Target, an epimerase from Verrucomicrobiota: MKFAVAGASGLVGRALAVFLRTQGHEVLRLVRREAAAGDELFWDPAKGALDAAALRGADVIVNLAGEDIAEGRWTASRRDAIRGSRVHATRTLVAAVEKMKHRPHLLVNASASGFYGARGDTVLDEAGPRGDGFLAEVCEAWEREALAARELGLRVALMRFGMVLSPEGGVLARLLPAFRGGRGGRLGDGRQWVSWALADDAVGAIYHAVLSQACEGPVNAASPNPVTGAEFAATLARVLGKAAWLNAPAWALRLKFGAAFADGLLLASQRLMPERLLDSGFIFRHARLEAALRHVLGK

Starting binder, an 81-residue minibinder: MRRSEKLRNLLMMLVPDDDEEFEALTEGITQEFYDEFQREHGEEFGRRLAQRSKGKDPDDPEGREEIVEIFLELVEEFARR

Here is the predicted structure of the unmutated complex.
């Protein structure tokens, strides 16, 4: 098959492109810079610019485009960028698909566990309603733009990713220096649920959604074994041979990062069940946190 | 390092977003010292900061600056104990 991938330079996108090529698929990477290779296509989602003729032959579109939510403070300008980068990219892709003579049959669109907001200990399957807060609103708008592709005849899978774990980016990469130095600890009181997946399983879940017609609409893409923040910190420290003792109270996180980022991302409790993936036969390669962390950290 | 310097450094390390500053501030701070701080002062420090900064918004630049000034005053108060 031929895949067109937006956000191909990000953590999941790079891994997906390699995986798809290894499976014998053709991958066209949408890039925001001048295309440097024959497998790249320039686009400018901020201006709605994407050459629909250049997408010719694409069977599947995978949209992972968006500004990193875990970088920096959530100023008004940063929140606008987080929302706008996702909405504009998705709208641009759907508009290009509408113009294609032969349309792809599937859009796999990223979303996030942030859709649910902070929900305490409640186990959240894909039937769970939208929560409150900035990320819930962003995810709703993002999903709405992707769902417009249904009117063009596409199947749409909305991949609600948990925290994607990698030493190369995201929250784990930001935590590693402190934990490696023996100065790690839990965030807040550590009672918040952390839904997570390794990048390999995030990629596997995307590919499973390509192969399984049951993956339509929302799909929770996180391990069936979420952990508390306290368990996450203790497990990470144990994998690194360190203690987890230098805990960061909520007031410190709010002062350091701002209340919106601290409460809406770092401290938000989200206990996901990947019911759609499990019911459709997806098998996580790394379903338990300790083994997963040992795998990605070479321990 | 004196106890008062360790206490100041411990409290100050919770604010900076620079890894080099964080490492410098945590040098010489042990788990035992942190556990003692939490037992003696931890909830009180957080409570006093919240009380003095009530109504100030840490997402607003002016509000954050006001909270940082209150934080620094509390650090000096606790360091003198």
């Amino acid at each position: 098959m031929k895949f067109a991938v937006a956000g191909a330079s990000g953590l999941v996108g790079r891994a997906l492109a390699v995986f798809l090529r290894t499976q014998g698929h053709e991958v066209l990477r949408l890039v925001r810079r001048e295309a440097a290779a024959g497998d790249e296509l320039f686009w400018d989602p901020a201006k709605g610019a994407l050459d629909a003729a250049a997408l010719r032959g694409a069977d599947v579109i995978v949209n992972l485009a968006g500004e990193d939510i875990a970088e920096g403070r959530w100023t008004a300008s940063r929140r606008d960028a987080i929302r706008g980068s996702r909405v504009h990219a998705t709208r641009t892709l759907v508009a290009a698909v509408e113009k294609m003579k032969h349309r792809p049959h599937l859009l796999v669109n990223a979303s996030a566990s942030g859709f649910y907001g902070a929900r305490g200990d409640t186990v959240l399957d894909e039937a769970g309603p939208r929560g409150d807060g900035f990320l819930a609103e962003v995810c709703e708008a993002w999903e709405r733009e992707a769902l417009a592709a249904r009117e063009l005849g596409l199947r749409v899978a909305l991949m609600r990713f948990g925290m994607v774990l990698s030493p190369e980016g995201g929250v784990l990469a930001r935590l590693l220096p402190a934990f490696r130095g023996g100065r790690g600890g839990r965030l807040g009181d550590g009672r918040q649920w952390v839904s997570w997946a390794l990048a390999d399983d995030a990629v596997g879940a995307i590919y499973h959604a390509v192969l399984s017609q049951a993956c339509e609409g929302p799909v929770n893409a996180a391990s069936p074994n979420p952990v508390t923040g306290a368990e996450f910190a203790a497990t990470l420290a144990r994998v690194l041979g360190k203690a987890a003792w230098l805990n960061a109270p909520a007031w410190a996180l709010r002062l350091k990062f701002g209340a919106a980022f601290a409460d809406g991302l770092l401290l938000a409790s989200q206990r996901l069940m990947p019911e759609r993936l499990l019911d459709s036969g997806f098998i996580f390669r790394h379903a338990r946190l300790e083994a997963a962390l040992r795998h990605v950290l070479g321990k | 390092m004196r106890r008062s310097e360790k206490l100041r450094n411990l409290l100050m390390m919770l604010v900076p977003d620079d890894d080099e500053e964080f490492e410098a501030l945590t040098e010489g701070i042990t788990q035992e010292f942190y556990d003692e701080f939490q037992r003696e002062h931890g909830e009180e420090f957080g409570r006093r900061l919240a009380q003095r900064s009530k109504g100030k918004d840490p997402d607003d630049p002016e509000g954050r600056e006001e909270i940082v000034e209150i934080f620094l005053e509390l650090v000096e108060e606790f360091a003198r104990r």

The site centres on target residues W245 to A260. A loop presents W245, L246, N247 and P249, and a helix presents W251, L255 and K256. Nearby lie the target's arginines R73, R79 and R183. The starting binder covers this largely hydrophobic surface with side chains from four helices and their connecting loops.

All structures and outcomes here are computer predictions, with binding judged from a model's interface score rather than measured. Each mutant is made from, and compared with, the best design so far, called the parent.

## Mutant 1: positions 14 and 34

L14R+Y34V is expected to reduce affinity sharply. In the parent, binder L14 in helix 1 rests on target P249 and W251. Binder Y34 in helix 3 covers target W245 and L246 and hydrogen-bonds to the backbone of N247. The mutant cannot be placed reliably, so its contacts are unknown. A charge on a hydrophobic patch and the loss of a ring are both plausible causes.

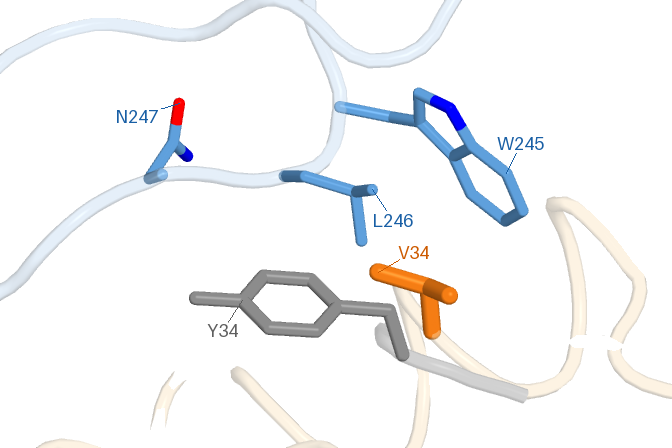
Y34V beside target W245, L246 and N247, with the old side chain gray, the new one orange and target residues blue. Only one of the repeated predictions is pictured each time, with dashes for its possible hydrogen bonds; a bond that most other predictions lack is treated as absent in the text.

## Mutant 2: positions 26 and 34

With T26V+Y34L, the modelled interaction gets much weaker, and again no trustworthy pose emerges. Valine cannot make the side-chain hydrogen bond that binder T26, in helix 2, offers target R183. Leucine keeps position 34 hydrophobic but lacks a flat ring. Both mutants so far remove that ring, which suggests it matters, though neither isolates it.

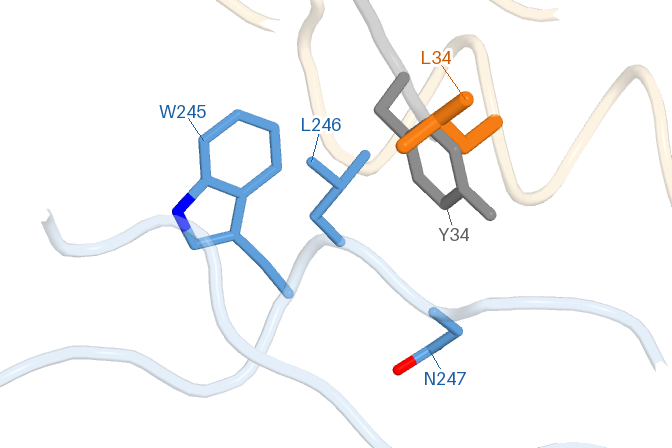
Y34L with target W245, L246 and N247.

## Mutant 3: positions 49 and 71

L49F+F71Y is inferior by the score. Both binder positions, in helices 3 and 4, still touch target W251. However, Y71 loses the contact that F71 has with target L255, and binder D59 no longer rests against target A260. The added hydroxyl may suit this nonpolar patch poorly. The starting design remains the parent.

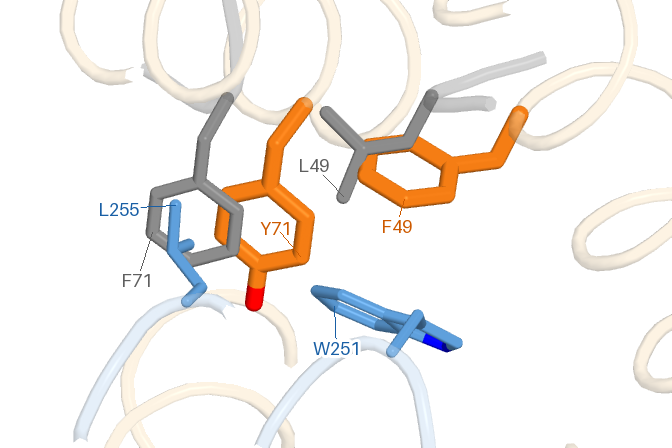
F71Y and L49F with target W251 and L255.

## Mutant 4: positions 22 and 64

F22Y+R64H is expected to enhance affinity. Binder R64, in helix 4, sits close to the like-charged target R73. The mostly neutral histidine hydrogen-bonds to R73 instead, keeps the bond to the target's L255 backbone and adds packing against that leucine. Binder D59 gains a salt bridge with target R79, and binder P61 meets target T75.

In helix 2, Y22 stays against target R183 but leaves L246, and binder T26 loses its hydrogen bond to R183. Relief of charge repulsion is the likeliest explanation, although the substitutions are not tested apart. This mutant becomes the parent.

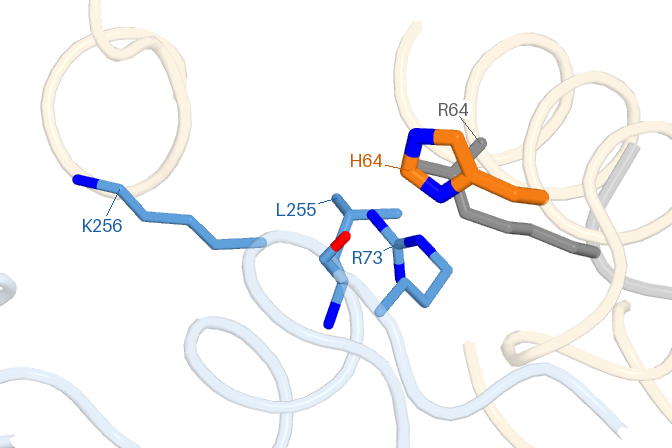
R64H with target R73, L255 and K256.

## Mutant 5: positions 10, 16 and 67

The modelled interaction gets stronger with L10I+P16A+I67A. Binder loop residue P16 only grazes target K256 in this parent, whereas A16 forms a backbone hydrogen bond to it. Alanine supplies the amide hydrogen that proline lacks and frees the backbone, which may help. Binder G42 also gains a backbone hydrogen bond to target W251.

There are losses too. Binder I10 gives up a faint contact with target L246, and M13 loosens there. A67 and H64 of the binder lose packing against target L255, and the salt bridge from D59 disappears. No single substitution can take the credit, and all three are carried forward.

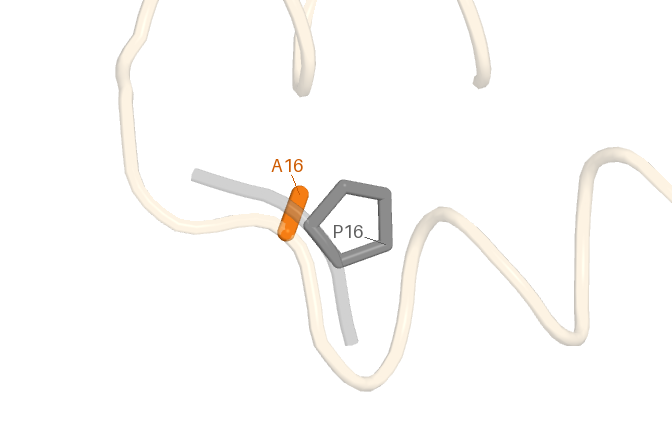
P16A, with no target residue near enough to be drawn.

## Mutant 6: positions 13 and 14

M13V+L14F leaves predicted affinity essentially unchanged. Binder V13 sits more firmly on target L246 than methionine does, and F14 keeps target P249 and W251 while reaching A252. Position 14 seems to accept a larger hydrophobic group, but extra contact need not bring a benefit. The parent stays.

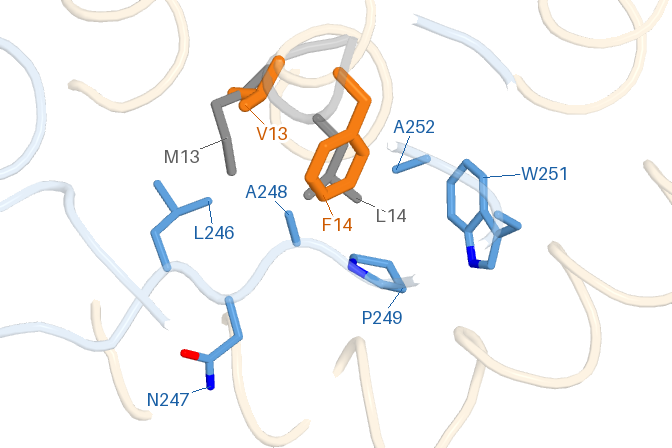
L14F and M13V along target residues L246 to P249, W251 and A252.

## Mutant 7: positions 30 and 49

For T30I+L49I, the prediction is reduced affinity. Binder loop position 30 only brushes target W245 either way, and I49 still touches target W251. Elsewhere, binder L11 loses W251 while D59 gains target A259. These small shifts do not clearly explain the result, though branching near the backbone may make isoleucine fit helix 3 less well.

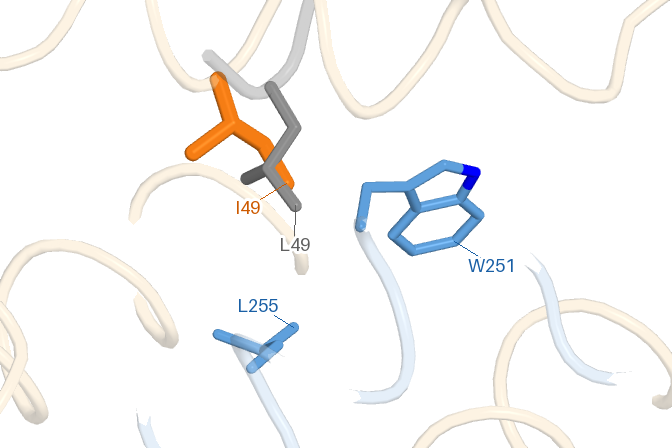
L49I with target W251 and L255.

## Mutant 8: positions 14, 17 and 68

L14D+D17Y+V68I weakens the modelled interaction. Binder D14 abandons target P249 and W251 and merely skims K256. Binder Y17 makes a backbone hydrogen bond to target R183, I68 settles against target L255, and helix 1 picks up other contacts. Yet binder V15 loses L255, and the backbone bonds from A16 and G42 vanish. The binder appears to shift, perhaps because a carboxylate is costly to bury at position 14.

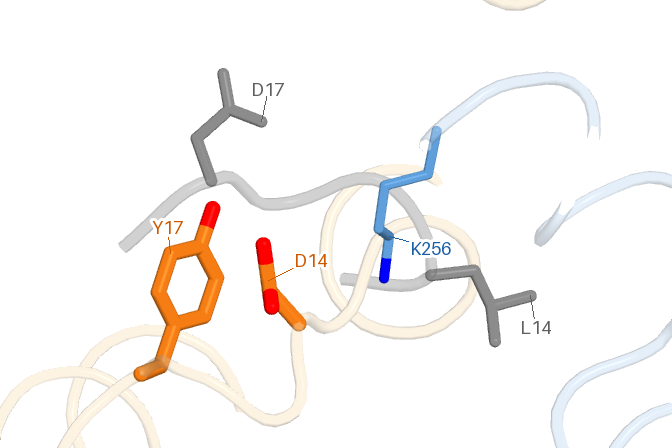
L14D and D17Y with target K256, the old binder overlaid on the new pose.

## Mutant 9: positions 34, 59 and 68

By the score, Y34H+D59R+V68L is far inferior. Binder D59, in a loop, hydrogen-bonds to the backbone of target A259 and A260. Arginine loses those bonds and brings a positive charge close to target R79. Binder H34 still lies against target W245 and L246 but loses the bond to N247, and L68 has no lasting target contact. The charge reversal is a strong suspect, although the smaller, more polar ring at 34 may contribute.

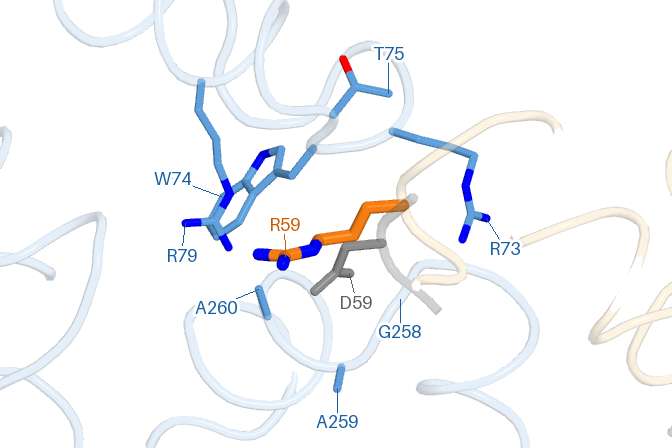
D59R among target R73, W74, T75, R79 and G258 to A260.

## Mutant 10: positions 45, 49 and 71

F45I+L49V+F71Y is expected to reduce affinity. All three binder positions border target W251. I45 keeps that contact without a ring, while the shorter V49 loses it and only grazes target L255. Binder L11 also leaves W251. Y71 retains both target residues this time, so thinner coverage of the tryptophan may be the problem. Still, both mutants carrying F71Y fare worse than their parents.

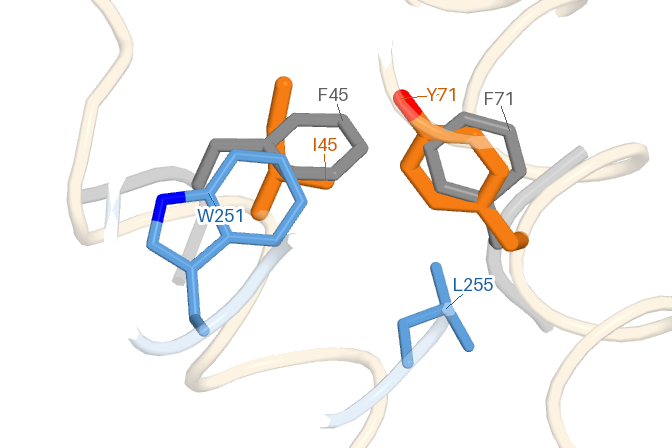
F71Y and F45I with target W251 and L255.

## Mutant 11: positions 42 and 49

G42N+L49F is about level with the parent by the score. Binder N42, in helix 3, preserves a hydrogen bond to target W251 and adds contact with P249. Binder F49 trades W251 for target L255, and Y22 loses target R183. Since L49F is tolerated here, F71Y looks the likelier liability in mutant 3, though the parents differ. Neither substitution is kept.

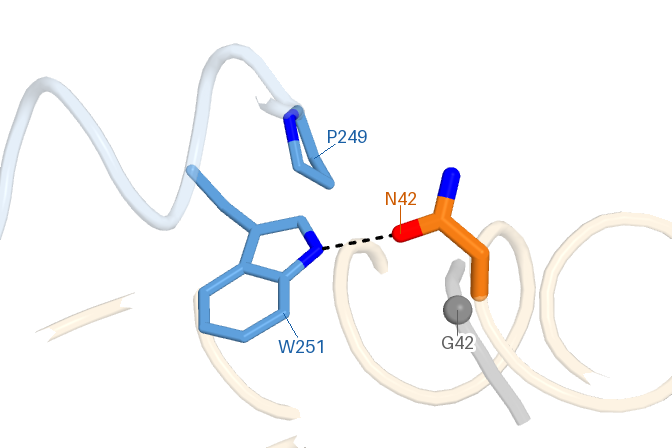
G42N with target P249 and W251.

## Mutant 12: positions 22, 23 and 34

Y22Q+E23A+Y34F strengthens the modelled interaction. Binder F34 still covers target W245 and L246, although it cannot hydrogen-bond to N247. That bond is therefore dispensable here. Considered alongside valine, leucine and histidine, phenylalanine suggests that a large hydrophobic ring is what counts.

Binder Q22 only lightly touches target A178 and R183, while A23 stays against R183 as E23 does. Binder M13 regains target L246, and D59 recovers its salt bridge with target R79. The gain belongs to the set as a whole, which becomes the parent.

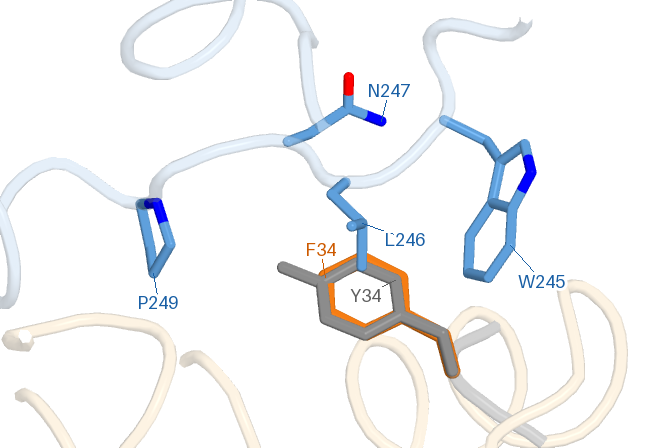
Y34F with target W245, L246, N247 and P249.

## Mutant 13: positions 26, 42 and 68

Predicted affinity holds roughly steady with T26L+G42N+V68M. Binder L26 turns faint contacts with target R183 and L246 into real packing, and M68 does likewise at target L255. Binder N42 again meets target P249 and W251, and binder Q38 hydrogen-bonds to target N247. The contacts do not explain why these additions bring no gain, and the parent stays.

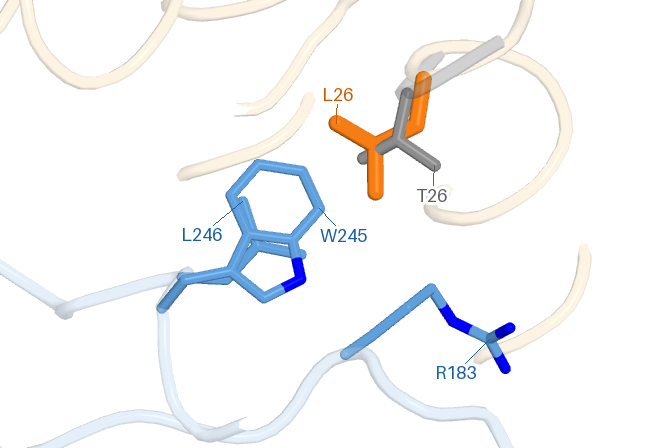
T26L with target R183, W245 and L246.

## Mutant 14: positions 14, 22 and 67

L14E+Q22N+A67L is inferior by the score. Binder N22 remains marginal at target R183 and loses a light touch on A178, while L67 is as marginal at target L255 as alanine. Binder E14 still lies against target P249 and W251, but brings a charge to this nonpolar surface. Arginine, aspartate and glutamate at 14 all occur in poorer mutants, which points to a hydrophobic preference.

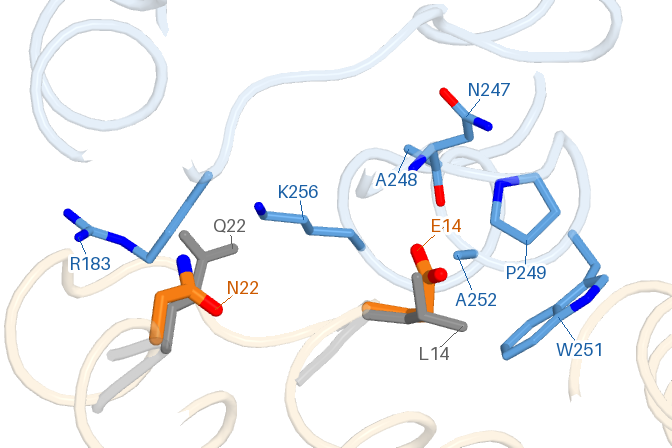
L14E and Q22N with target R183, N247 to P249, W251, A252 and K256.

## The resulting design

Mutant 12 is the best overall. It differs from the start by L10I+P16A+F22Q+E23A+Y34F+R64H+I67A, is far superior by the score and has a confidently predicted interface.

Final sequence: MRRSEKLRNILMMLVADDDEEQAALTEGITQEFFDEFQREHGEEFGRRLAQRSKGKDPDDPEGHEEAVEIFLELVEEFARR

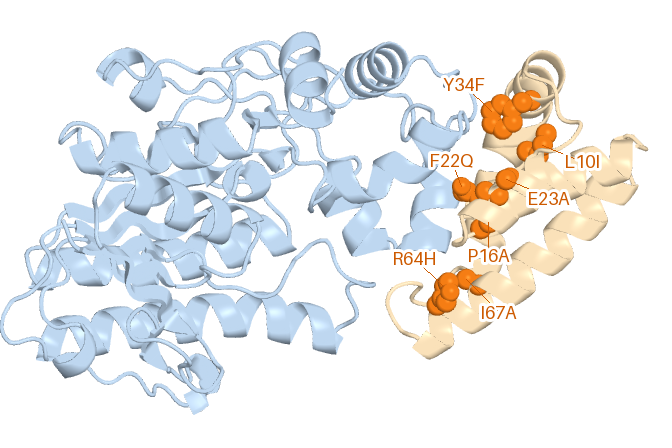
The whole final complex, with the target pale blue, the binder pale orange and side chains that differ from the start as orange spheres.

## What this target wants

The predictions favor a hydrophobic cover for target W251 and L255, supplied by binder L11, L14, V15, F45, L49 and F71. Leucine or phenylalanine appears acceptable at 14 and 49. Binder position 34 seems to need phenylalanine or tyrosine against target W245 and L246.

Around this core, the favored binder has D59 bonding to the target's A259 and A260 backbone and pairing with R79, and H64 bonding to target R73. Backbone bonds from binder A16 and G42 reach target K256 and W251, while binder D19 pairs with target R183.

Most substitutions are tested in groups, so the cautions are inferences. Avoid charge at binder position 14, aliphatic or more polar replacements at 34, and arginine at 59 or 64 beside the target's own arginines. Be wary of β-branched residues at 45 and 49 and of tyrosine at 71. Extra bulk at 26, 42 and 68 adds contacts without a predicted gain in affinity.